# A nanobody against a histidine phosphatase family protein

## The starting design

The starting design was a 124-residue nanobody (VHH) that met its target, a histidine phosphatase family protein, with all three CDR loops. The structures and binding changes described here were computed, not observed in an experiment.

Target sequence, possibly a single domain: MYLARHGETEWSRNGRHTSHTDLPLTPEGEAQAQVLRLRLSGLSFDAVYSSPLQRAARSAEIAGFPDPRVTPLLREFDYGEYEGVTTREIHARRPGWELYKDGCPGGETPAQVYTRALEFIQICETTGGRVLAFAHGHILRAVAVAWLRLDIAAAAGLQLDVATLNRLREDPDHGRLLAMWNAP

Starting nanobody: QVQLVESGGGLVQAGDSLRVSCAGSGFSFKYSALGWFRQAPGKEREFVASILWTGEADYADSVRGRFTISRDNAESMMYLQMNSLKPEDTAVYYCAAALTTTTLRLRLSEVHYWGQGTQVTVSS

A model of the two together, with the target as the first chain:
């Protein structure tokens, strides 16, 4: 299972939480997706998935996959009242707030995001073969920790930059592995 | 644990209306495609209606214009309003959920979760 975070948007550049706000890629974000195309060249996939948000779908298109299977299970963590707000702004009102502990008012809880990460893994296992997914920073962290059967709180320790490539796999001898993470 | 529980079935006269309901729990209800299928005695289970996570709906030709599917994500409820009922609509009605779909019409092979069904009987 290969996981790609979408390229840069205006709000990923300035640290604003973006879930349902359907921002386009910046010109740099499109250039980053061209680099993803090169990294993915020579690989074939039995299925390609994308979040319904244009930043993910457009990244997939530029990376050489213009017709991915769209699923809302790959939507970003629903930030609710924190949509478009920075972590610094949140902490000004709520010191000690942590996404994977506290969730977002009017949005999702960590448990809800963990549940749909597990559901996405179930879809990938049913499909079989090599799968590629284009999605967002926190949902992909949740998929990784759910794959490893870890508590969702462990996702806080995973850095995931825009336009990076990640790999989860199952090894006959070692079980479920995080084989590649945050690869430029 | 995933559950889909239908309710609201019963016996009605031809031309009447009936609303059946489905309560979902244990899965990502608001992000699932949902639908209704029905099975009459001695027949295969057939598509009735579906509604995507976007709210877009599709219907079998035999019910289009008479039936309306809807969803309430806040209450994790799906509904089928059935108007102008005919004896041919007599069947067990099944709630269905799919975690992903590529088309507006929910196909039998895409269903991940089923309810136990509710009987609707339309007498002449």
């Amino acid at each position: 299972m290969y996981l790609a975070r979408h390229g840069e948007t205006e709000w990923s550049r300035n640290g604003r939480h973006t879930s349902h706000t359907d921002l386009p890629l910046t010109p740099e974000g499109e250039a980053q997706a061209q680099v993803l195309r090169l990294r993915l060249s020579g690989l074939s996939f039995d299925a390609v998935y994308s979040s319904p948000l244009q930043r993910a779908a457009r990244s997939a298109e530029i990376a050489g996959f213009p017709d991915p299977r769209v699923t809302p299970l790959l939507r970003e963590f629903d930030y609710g009242e924190y949509e478009g707000v920075t972590t610094r702004e949140i902490h000004a009102r709520r010191p000690g707030w942590e996404l994977y502990k506290d969730g977002c008012p009017g949005g999702e809880t960590p448990a809800q995001v963990y549940t749909r990460a597990l559901e996405f893994i179930q879809i990938c296992e049913t499909t079989g073969g090599r799968v590629l997914a284009f999605a967002h920073g926190h949902i992909l962290r949740a998929v990784a920790v759910a794959w490893l059967r870890l508590d969702i709180a462990a996702a806080a320790g995973l850095q995931l930059d825009v336009a990076t490539l990640n790999r989860l796999r199952e090894d006959p001898d070692h079980g479920r592995l995080l084989a590649m993470w945050n690869a430029p | 644990q995933v559950q889909l529980v239908e309710s609201g079935g019963g016996l009605v006269q031809a031309g009447d209306s009936l609303r059946v309901s489905c309560a979902g729990s244990g899965f990502s209800f608001k992000y699932s495609a949902l639908g209704w299928f029905r099975q009459a005695p001695g027949k295969e289970r057939e598509f009735v209606a579906s509604i995507l996570w976007t709210g877009e709906a599709d219907y079998a030709d035999s019910v289009r214009g008479r039936f309306t599917i809807s969803r309430d994500n806040a209450e994790s409820m799906m509904y089928l309003q059935m108007n102008s009922l005919k004896p041919e609509d007599t069947a067990v009605y099944y709630c269905a959920a799919a975690l992903t779909t590529t088309t507006l019409r929910l196909r039998l092979s895409e269903v991940h979760y089923w309810g136990q069904g509710t009987q609707v009987t339309v007498s002449s």

Numbering runs sequentially along each chain and follows no antibody scheme. In CDR1, Ser28 hydrogen-bonded to target Glu119 through backbone and side chain, Lys30 formed a salt bridge with target Asp78, and Tyr31 lay against target Pro72, Arg75 and Arg116. In CDR2, Trp53 covered target Pro52 and Pro72. In CDR3, Leu99 and Thr100 rested on target Ile123, with Leu99 also reaching target Glu119.

Every swap was made in the nanobody, and each variant was built from and compared with the best design so far, the incumbent.

## The surface around target Pro72 and Ile123

Consider Ser32→Tyr, Trp53→Glu and Thr100→Val. Relative to the starting design, predicted affinity was sharply lowered. Ser32 had made no steady contact, so the variant added bulk there while removing the ring over the target's prolines and a hydroxyl near its Ile123. It could not be placed reliably on the target, leaving no new contacts to explain the loss.

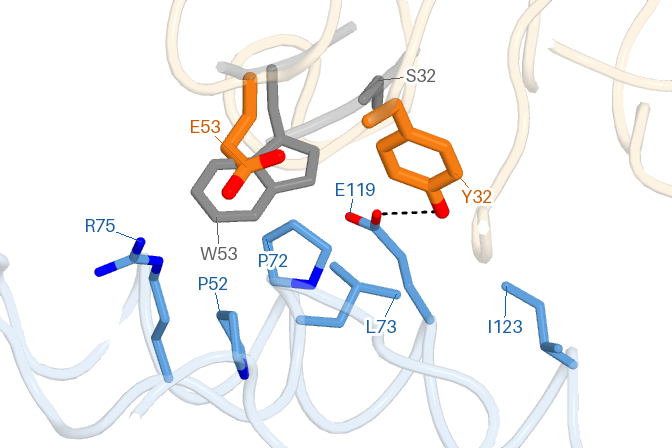
Trp53→Glu and Ser32→Tyr, with old side chains gray, new ones orange and target residues, including Pro52, Pro72, Arg75 and Glu119, blue. In every panel, a dashed line is a polar contact in that particular model; only those that persist from model to model count as bonds in the text.

The thing to know about Tyr31→Phe, Leu99→Thr and Tyr113→Asp is that together they greatly weakened the modelled interaction. Tyr31 lost only its hydroxyl, but Leu99, which had lain against target Ile123, became smaller and more polar. Tyr113 had only grazed target Gln122. With no trustworthy complex, the cost could not be divided among them.

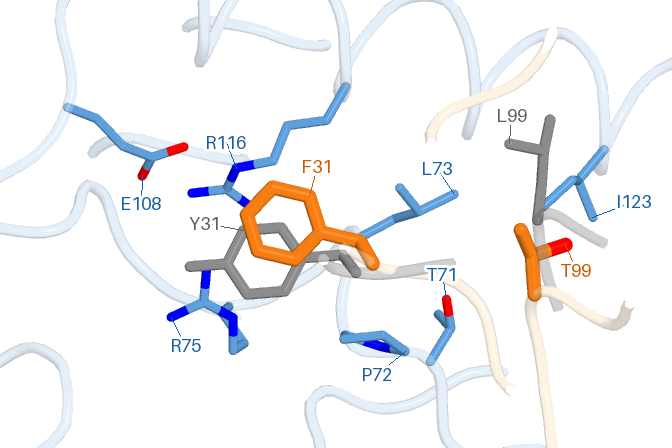
Tyr31→Phe and Leu99→Thr, with target Pro72, Leu73, Arg116 and Ile123.

Carrying Tyr31→Val, Thr100→Ser and Thr102→Ser, the binder was predicted to bind far worse than the incumbent. All three side chains shrank, so less surface was available for target Pro72 and the arginines beside position 31, and for target Ile123 beside position 100. Thr102 had merely brushed target Arg69. Lost packing was a plausible cause, though the placement was too uncertain to show it.

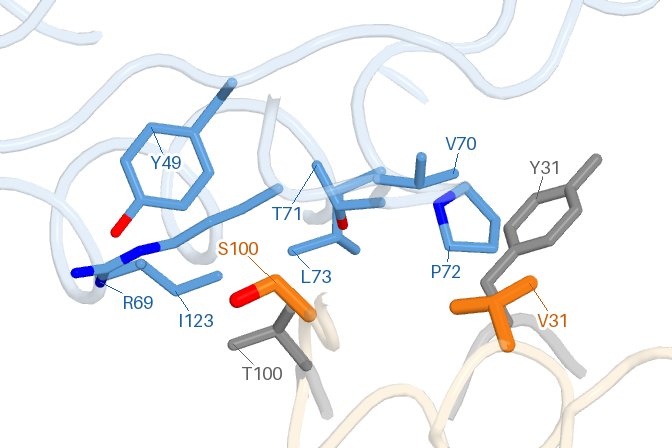
Tyr31→Val and Thr100→Ser, with target Tyr49, Arg69, Pro72 and Ile123.

Tyr31→Phe, Trp53→Glu and Thr100→Val, when placed in the incumbent, shifted predicted binding favorably. Phe31 kept the tyrosine's partners and added target Glu108. Glu53 gave up target Pro52, stayed against Pro72 and formed a salt bridge with Arg75. Val100, shaped like threonine but nonpolar, extended its contact from target Ile123 to Tyr49 and Arg69.

The neighbours adjusted too. Leu99 left target Glu119, met Leu73 and made a backbone hydrogen bond to Thr71, while Thr101 paired backbone to backbone with target Val70. This variant became the incumbent. Each of its swaps had already appeared in a much poorer variant, a reminder that a combination's result is no verdict on its members.

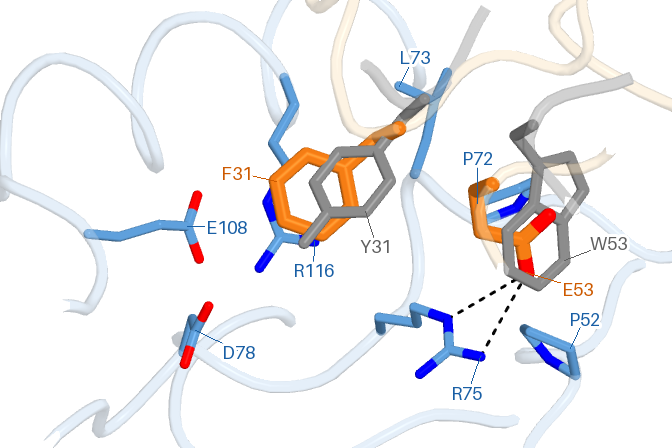
Tyr31→Phe and Trp53→Glu, with target Pro52, Pro72, Arg75, Glu108 and Arg116.

Once Leu99→Ile and Thr101→Ala were introduced, the computed interaction weakened severely. Both positions had hydrogen-bonded to the target's Val70–Thr71 stretch through their backbones, which the new residues could in principle still do. Moving a branch next to the backbone at 99 and removing one at 101 may have altered the loop's shape, but no dependable structure emerged to check this.

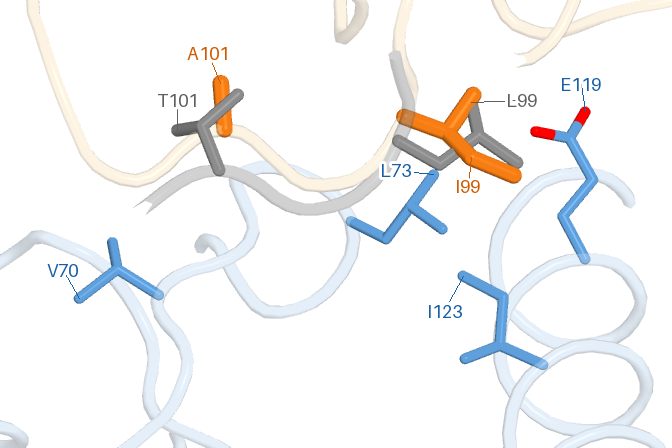
Leu99→Ile and Thr101→Ala, with target Val70, Leu73, Glu119 and Ile123.

Consider Phe31→Asp, Glu53→Trp and Val100→Thr. Expected affinity fell far below the incumbent's, and the binding arrangement became uncertain. Two swaps were reversions, so this was the starting design with aspartate at 31. Besides forgoing the salt bridge to target Arg75, it put a short, charged group where a ring had covered target Pro72. Nearby arginines apparently did not make this a good place for an acid.

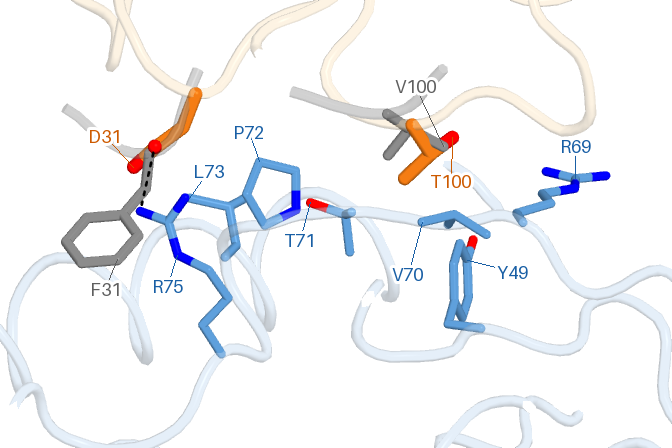
Val100→Thr and Phe31→Asp, with target Tyr49, Arg69, Pro72 and Arg75.

## CDR1 and the target helix bearing Glu119

The thing to know about Gly26→Leu and Phe27→Tyr is that they greatly weakened predicted binding. Both original residues had only skimmed target Glu119, so their contacts explained little, and the variant found no convincing position. Glycine allows backbone angles that leucine disfavors, and Phe27 often supports CDR1 from within, so the loop itself may have been disturbed.

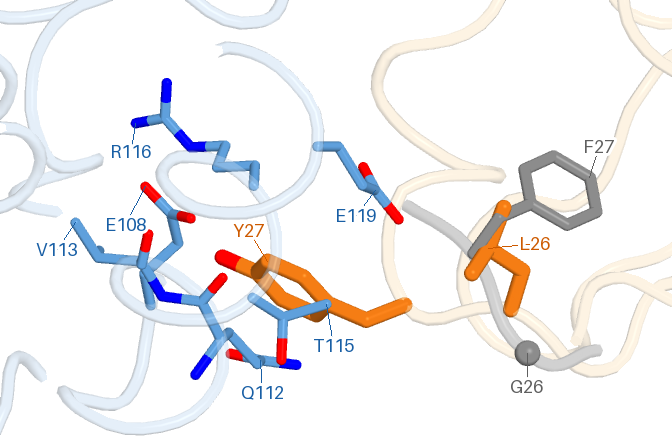
Phe27→Tyr and Gly26→Leu laid onto the earlier design's pose, with target Thr115, Arg116 and Glu119.

Carrying Ser28→Arg and Phe31→Leu, the binder was expected to bind far worse. Arginine might seem a natural partner for target Glu119, but it replaced a short side chain already hydrogen-bonded there, and lay near target Arg116. Leucine kept position 31 hydrophobic without its flat ring. Either could have mattered, since the new contacts could not be determined.

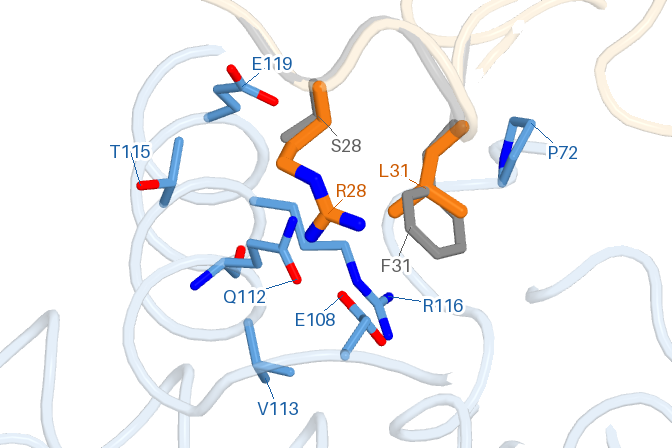
Ser28→Arg and Phe31→Leu laid onto the earlier design's pose, with target Pro72, Arg116 and Glu119.

Phe27→His and Ser28→Asn, when placed in the incumbent, shifted modelled binding very unfavorably. Histidine made the marginal position 27 more polar. Asparagine can donate hydrogen bonds, but its longer reach may not have suited the spacing between Ser28 and target Glu119. No credible complex was available to confirm that.

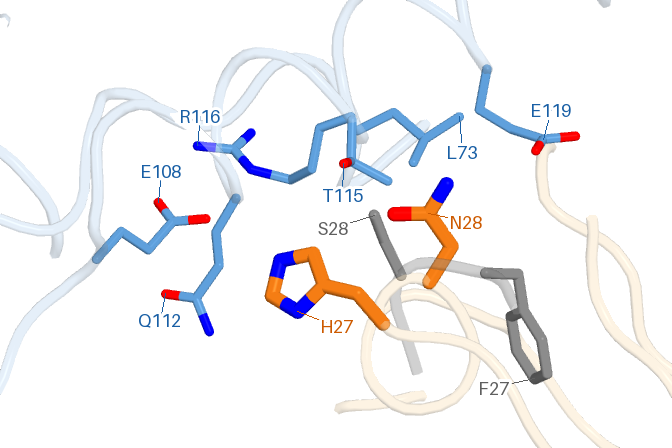
Ser28→Asn and Phe27→His, with target Thr115, Arg116 and Glu119.

Once Phe27→Met and Phe31→Leu were introduced, the predicted interaction weakened drastically, again without a settled placement. Both swaps traded an aromatic ring for a nonaromatic hydrophobic chain. Ser28 was intact this time, strengthening the suspicion that leucine fitted poorly against target Pro72, Arg75 and Arg116, although the swap at 27 clouded the inference.

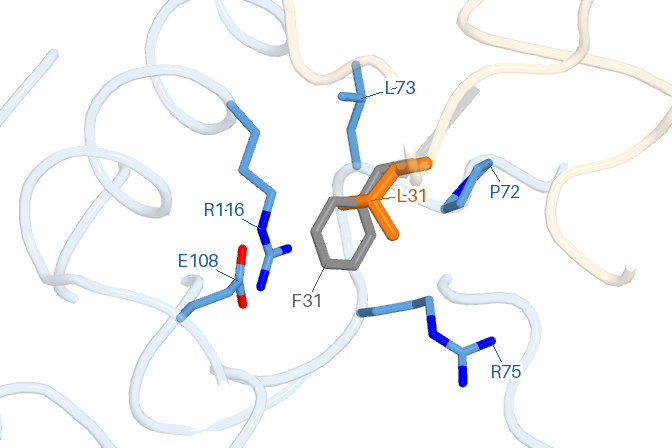
Phe31→Leu, with target Pro72, Arg75, Glu108 and Arg116.

Consider Phe27→Tyr with Phe31→Ala. Computed affinity dropped steeply, and the binder's position was left in doubt. Alanine removed nearly all the side chain that had spanned target Pro72, Arg75, Glu108 and Arg116. That seemed the likelier cause, but tyrosine at 27 had also been part of an earlier large loss.

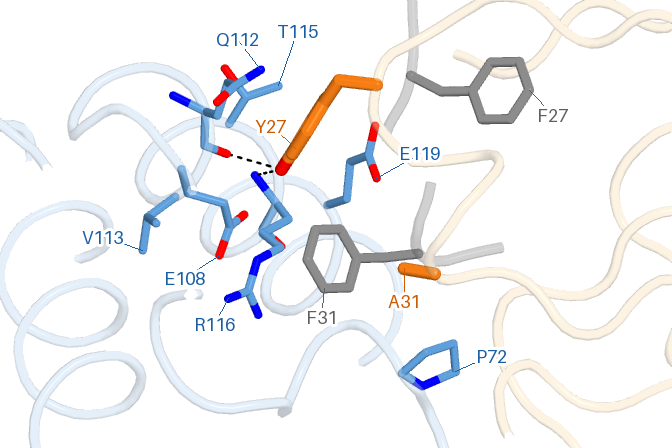
Phe31→Ala and Phe27→Tyr, with target Pro72, Arg116 and Glu119.

## The loops around target Thr71, Leu73 and Asp78

The thing to know about Gly26→Asp and Val100→Ser is that they weakened the predicted interaction, though less drastically. Asp26 stayed at the fringe of target Glu119, as glycine had. Ser100 lost target Tyr49, Arg69 and Ile123 and lay against Thr71 instead. This suggested that the patch favored valine's nonpolar bulk, although an acid near Glu119 could also have contributed.

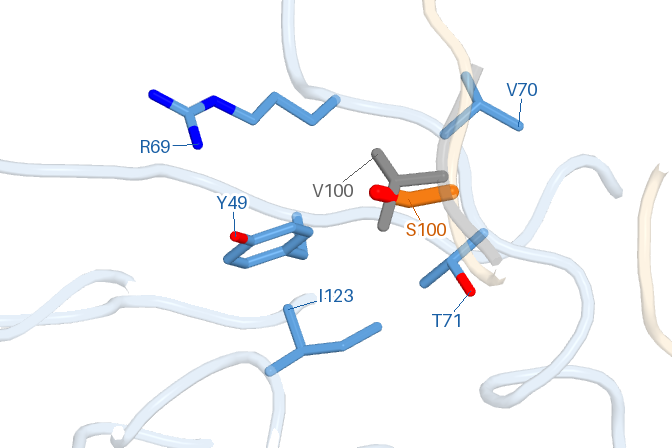
Val100→Ser, with target Tyr49, Arg69, Thr71 and Ile123.

Carrying Ser28→Asp, Phe31→Tyr and Glu53→Phe, the binder was modelled to bind far worse than the incumbent. Asp28 set a negative charge where serine had bonded to target Glu119, and Phe53 could not form the salt bridge with target Arg75. Tyr31 merely restored the starting residue. The charge changes were the natural suspects, but the complex was too uncertain to tell.

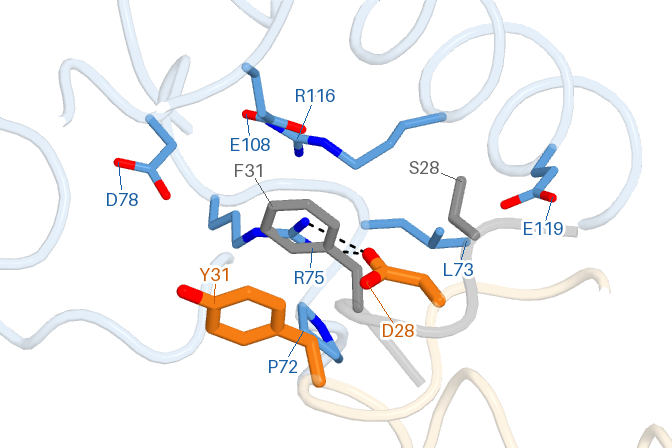
Phe31→Tyr and Ser28→Asp, with target Pro72, Arg75, Arg116 and Glu119.

Ser32→Tyr and Leu99→Ala, when placed in the incumbent, shifted expected binding favorably. Where serine had found no steady partner, Tyr32 lay against target Leu73 and hydrogen-bonded to Glu119. Ala99 kept the backbone bond to target Thr71 and the contact with Leu73, although both it and Val100 lost touch with target Ile123.

The smaller residue at 99 may have made room for the ring at 32. That would fit the earlier poor result for Tyr32 alongside Leu99, though neither swap was tested alone. This variant became the incumbent.

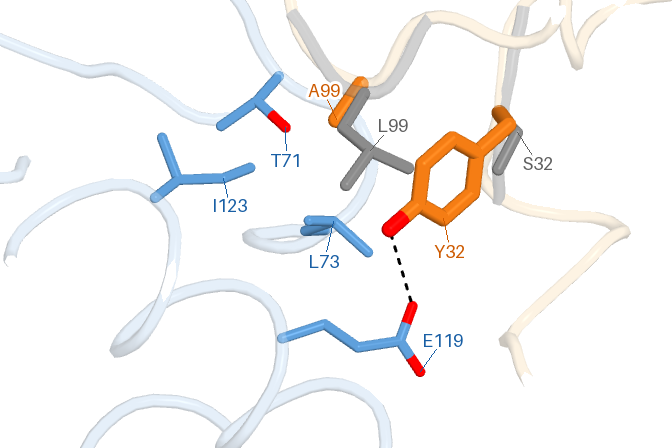
Leu99→Ala and Ser32→Tyr, with target Thr71, Leu73, Glu119 and Ile123.

Once Tyr32→Phe and Thr54→Ile were introduced, the computed interaction weakened. Phe32 still met target Leu73 but, lacking a hydroxyl, lost the hydrogen bond to Glu119. Position 54 only grazed target Arg75 before and after. The missing bond was therefore the more likely explanation.

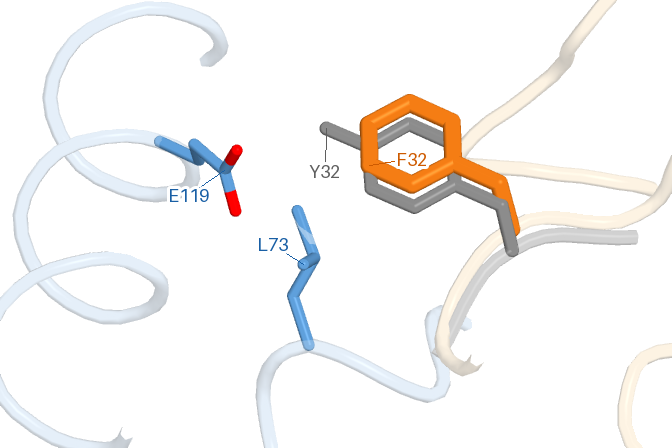
Tyr32→Phe, with target Leu73 and Glu119.

Consider Phe27→Asn, Phe31→Leu and Ala99→Tyr. Predicted affinity was greatly lowered, with no reliable placement. The variant removed both CDR1 phenylalanines, one peripheral and one lying against target Pro72. It also put a large ring where alanine had sat close to target Thr71 and Leu73, possibly crowding the binder's own Tyr32.

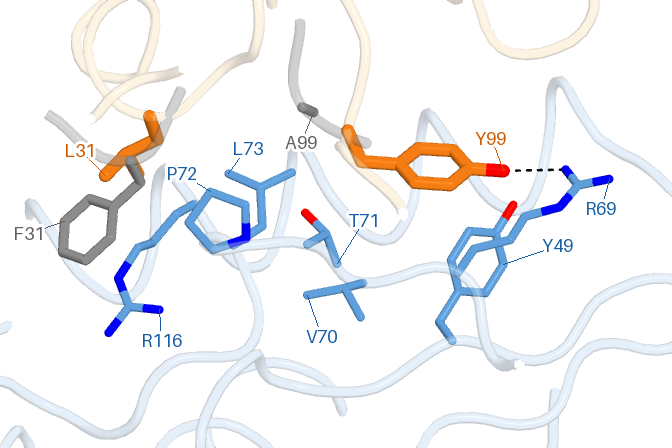
Ala99→Tyr and Phe31→Leu, with target Thr71, Pro72, Leu73 and Arg116.

The thing to know about Lys30→Arg and His112→Asp is that they strengthened the modelled interaction. Arg30 retained the salt bridge with target Asp78. In CDR3, His112 had brushed target Ile123, whereas Asp112 had no steady contact. Arginine's guanidinium group can pair well with a carboxylate, but the contacts did not reveal which swap helped. Both were carried forward.

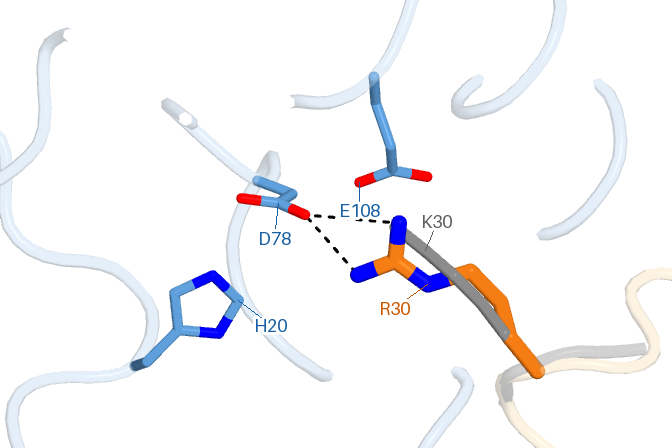
Lys30→Arg, with target His20, Asp78 and Glu108.

## The complete interface

That last variant was the best overall, predicted to bind far better than the start and with a confidently modelled interface. It carried Lys30→Arg, Tyr31→Phe, Ser32→Tyr, Trp53→Glu, Leu99→Ala, Thr100→Val and His112→Asp. In its structure, Val100 again reached target Ile123.

Final nanobody: QVQLVESGGGLVQAGDSLRVSCAGSGFSFRFYALGWFRQAPGKEREFVASILETGEADYADSVRGRFTISRDNAESMMYLQMNSLKPEDTAVYYCAAAAVTTTLRLRLSEVDYWGQGTQVTVSS

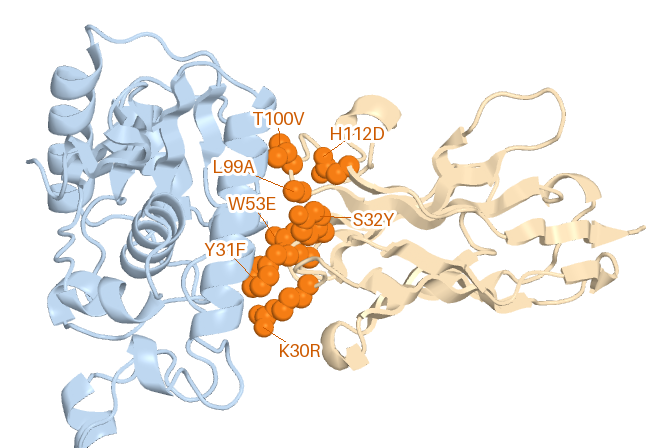
The final complex, with the target pale blue, the binder pale orange and side chains that differ from the start as orange spheres.

The predictions favored a binder with phenylalanine at 31, spread over target Pro72, Arg75, Glu108 and Arg116, and a small nonpolar valine at 100, against target Tyr49, Arg69 and Ile123. Around these, they favored matched charges: arginine at 30 for target Asp78 and glutamate at 53 for target Arg75. Target Glu119 was best served by the hydroxyls of Ser28 and Tyr32, the latter paired with a small Ala99 beside target Leu73. The backbone at 99 and 101 held CDR3 to target Thr71 and Val70.

The predictions argued against nonaromatic residues at 31, serine at 100, losing the hydroxyl at 32, and β-branched or aromatic residues at 99. Variants that replaced Gly26, Phe27 or Ser28 also all scored below the incumbent. Because swaps always came in groups, these preferences apply most securely to the combinations in which they were modelled.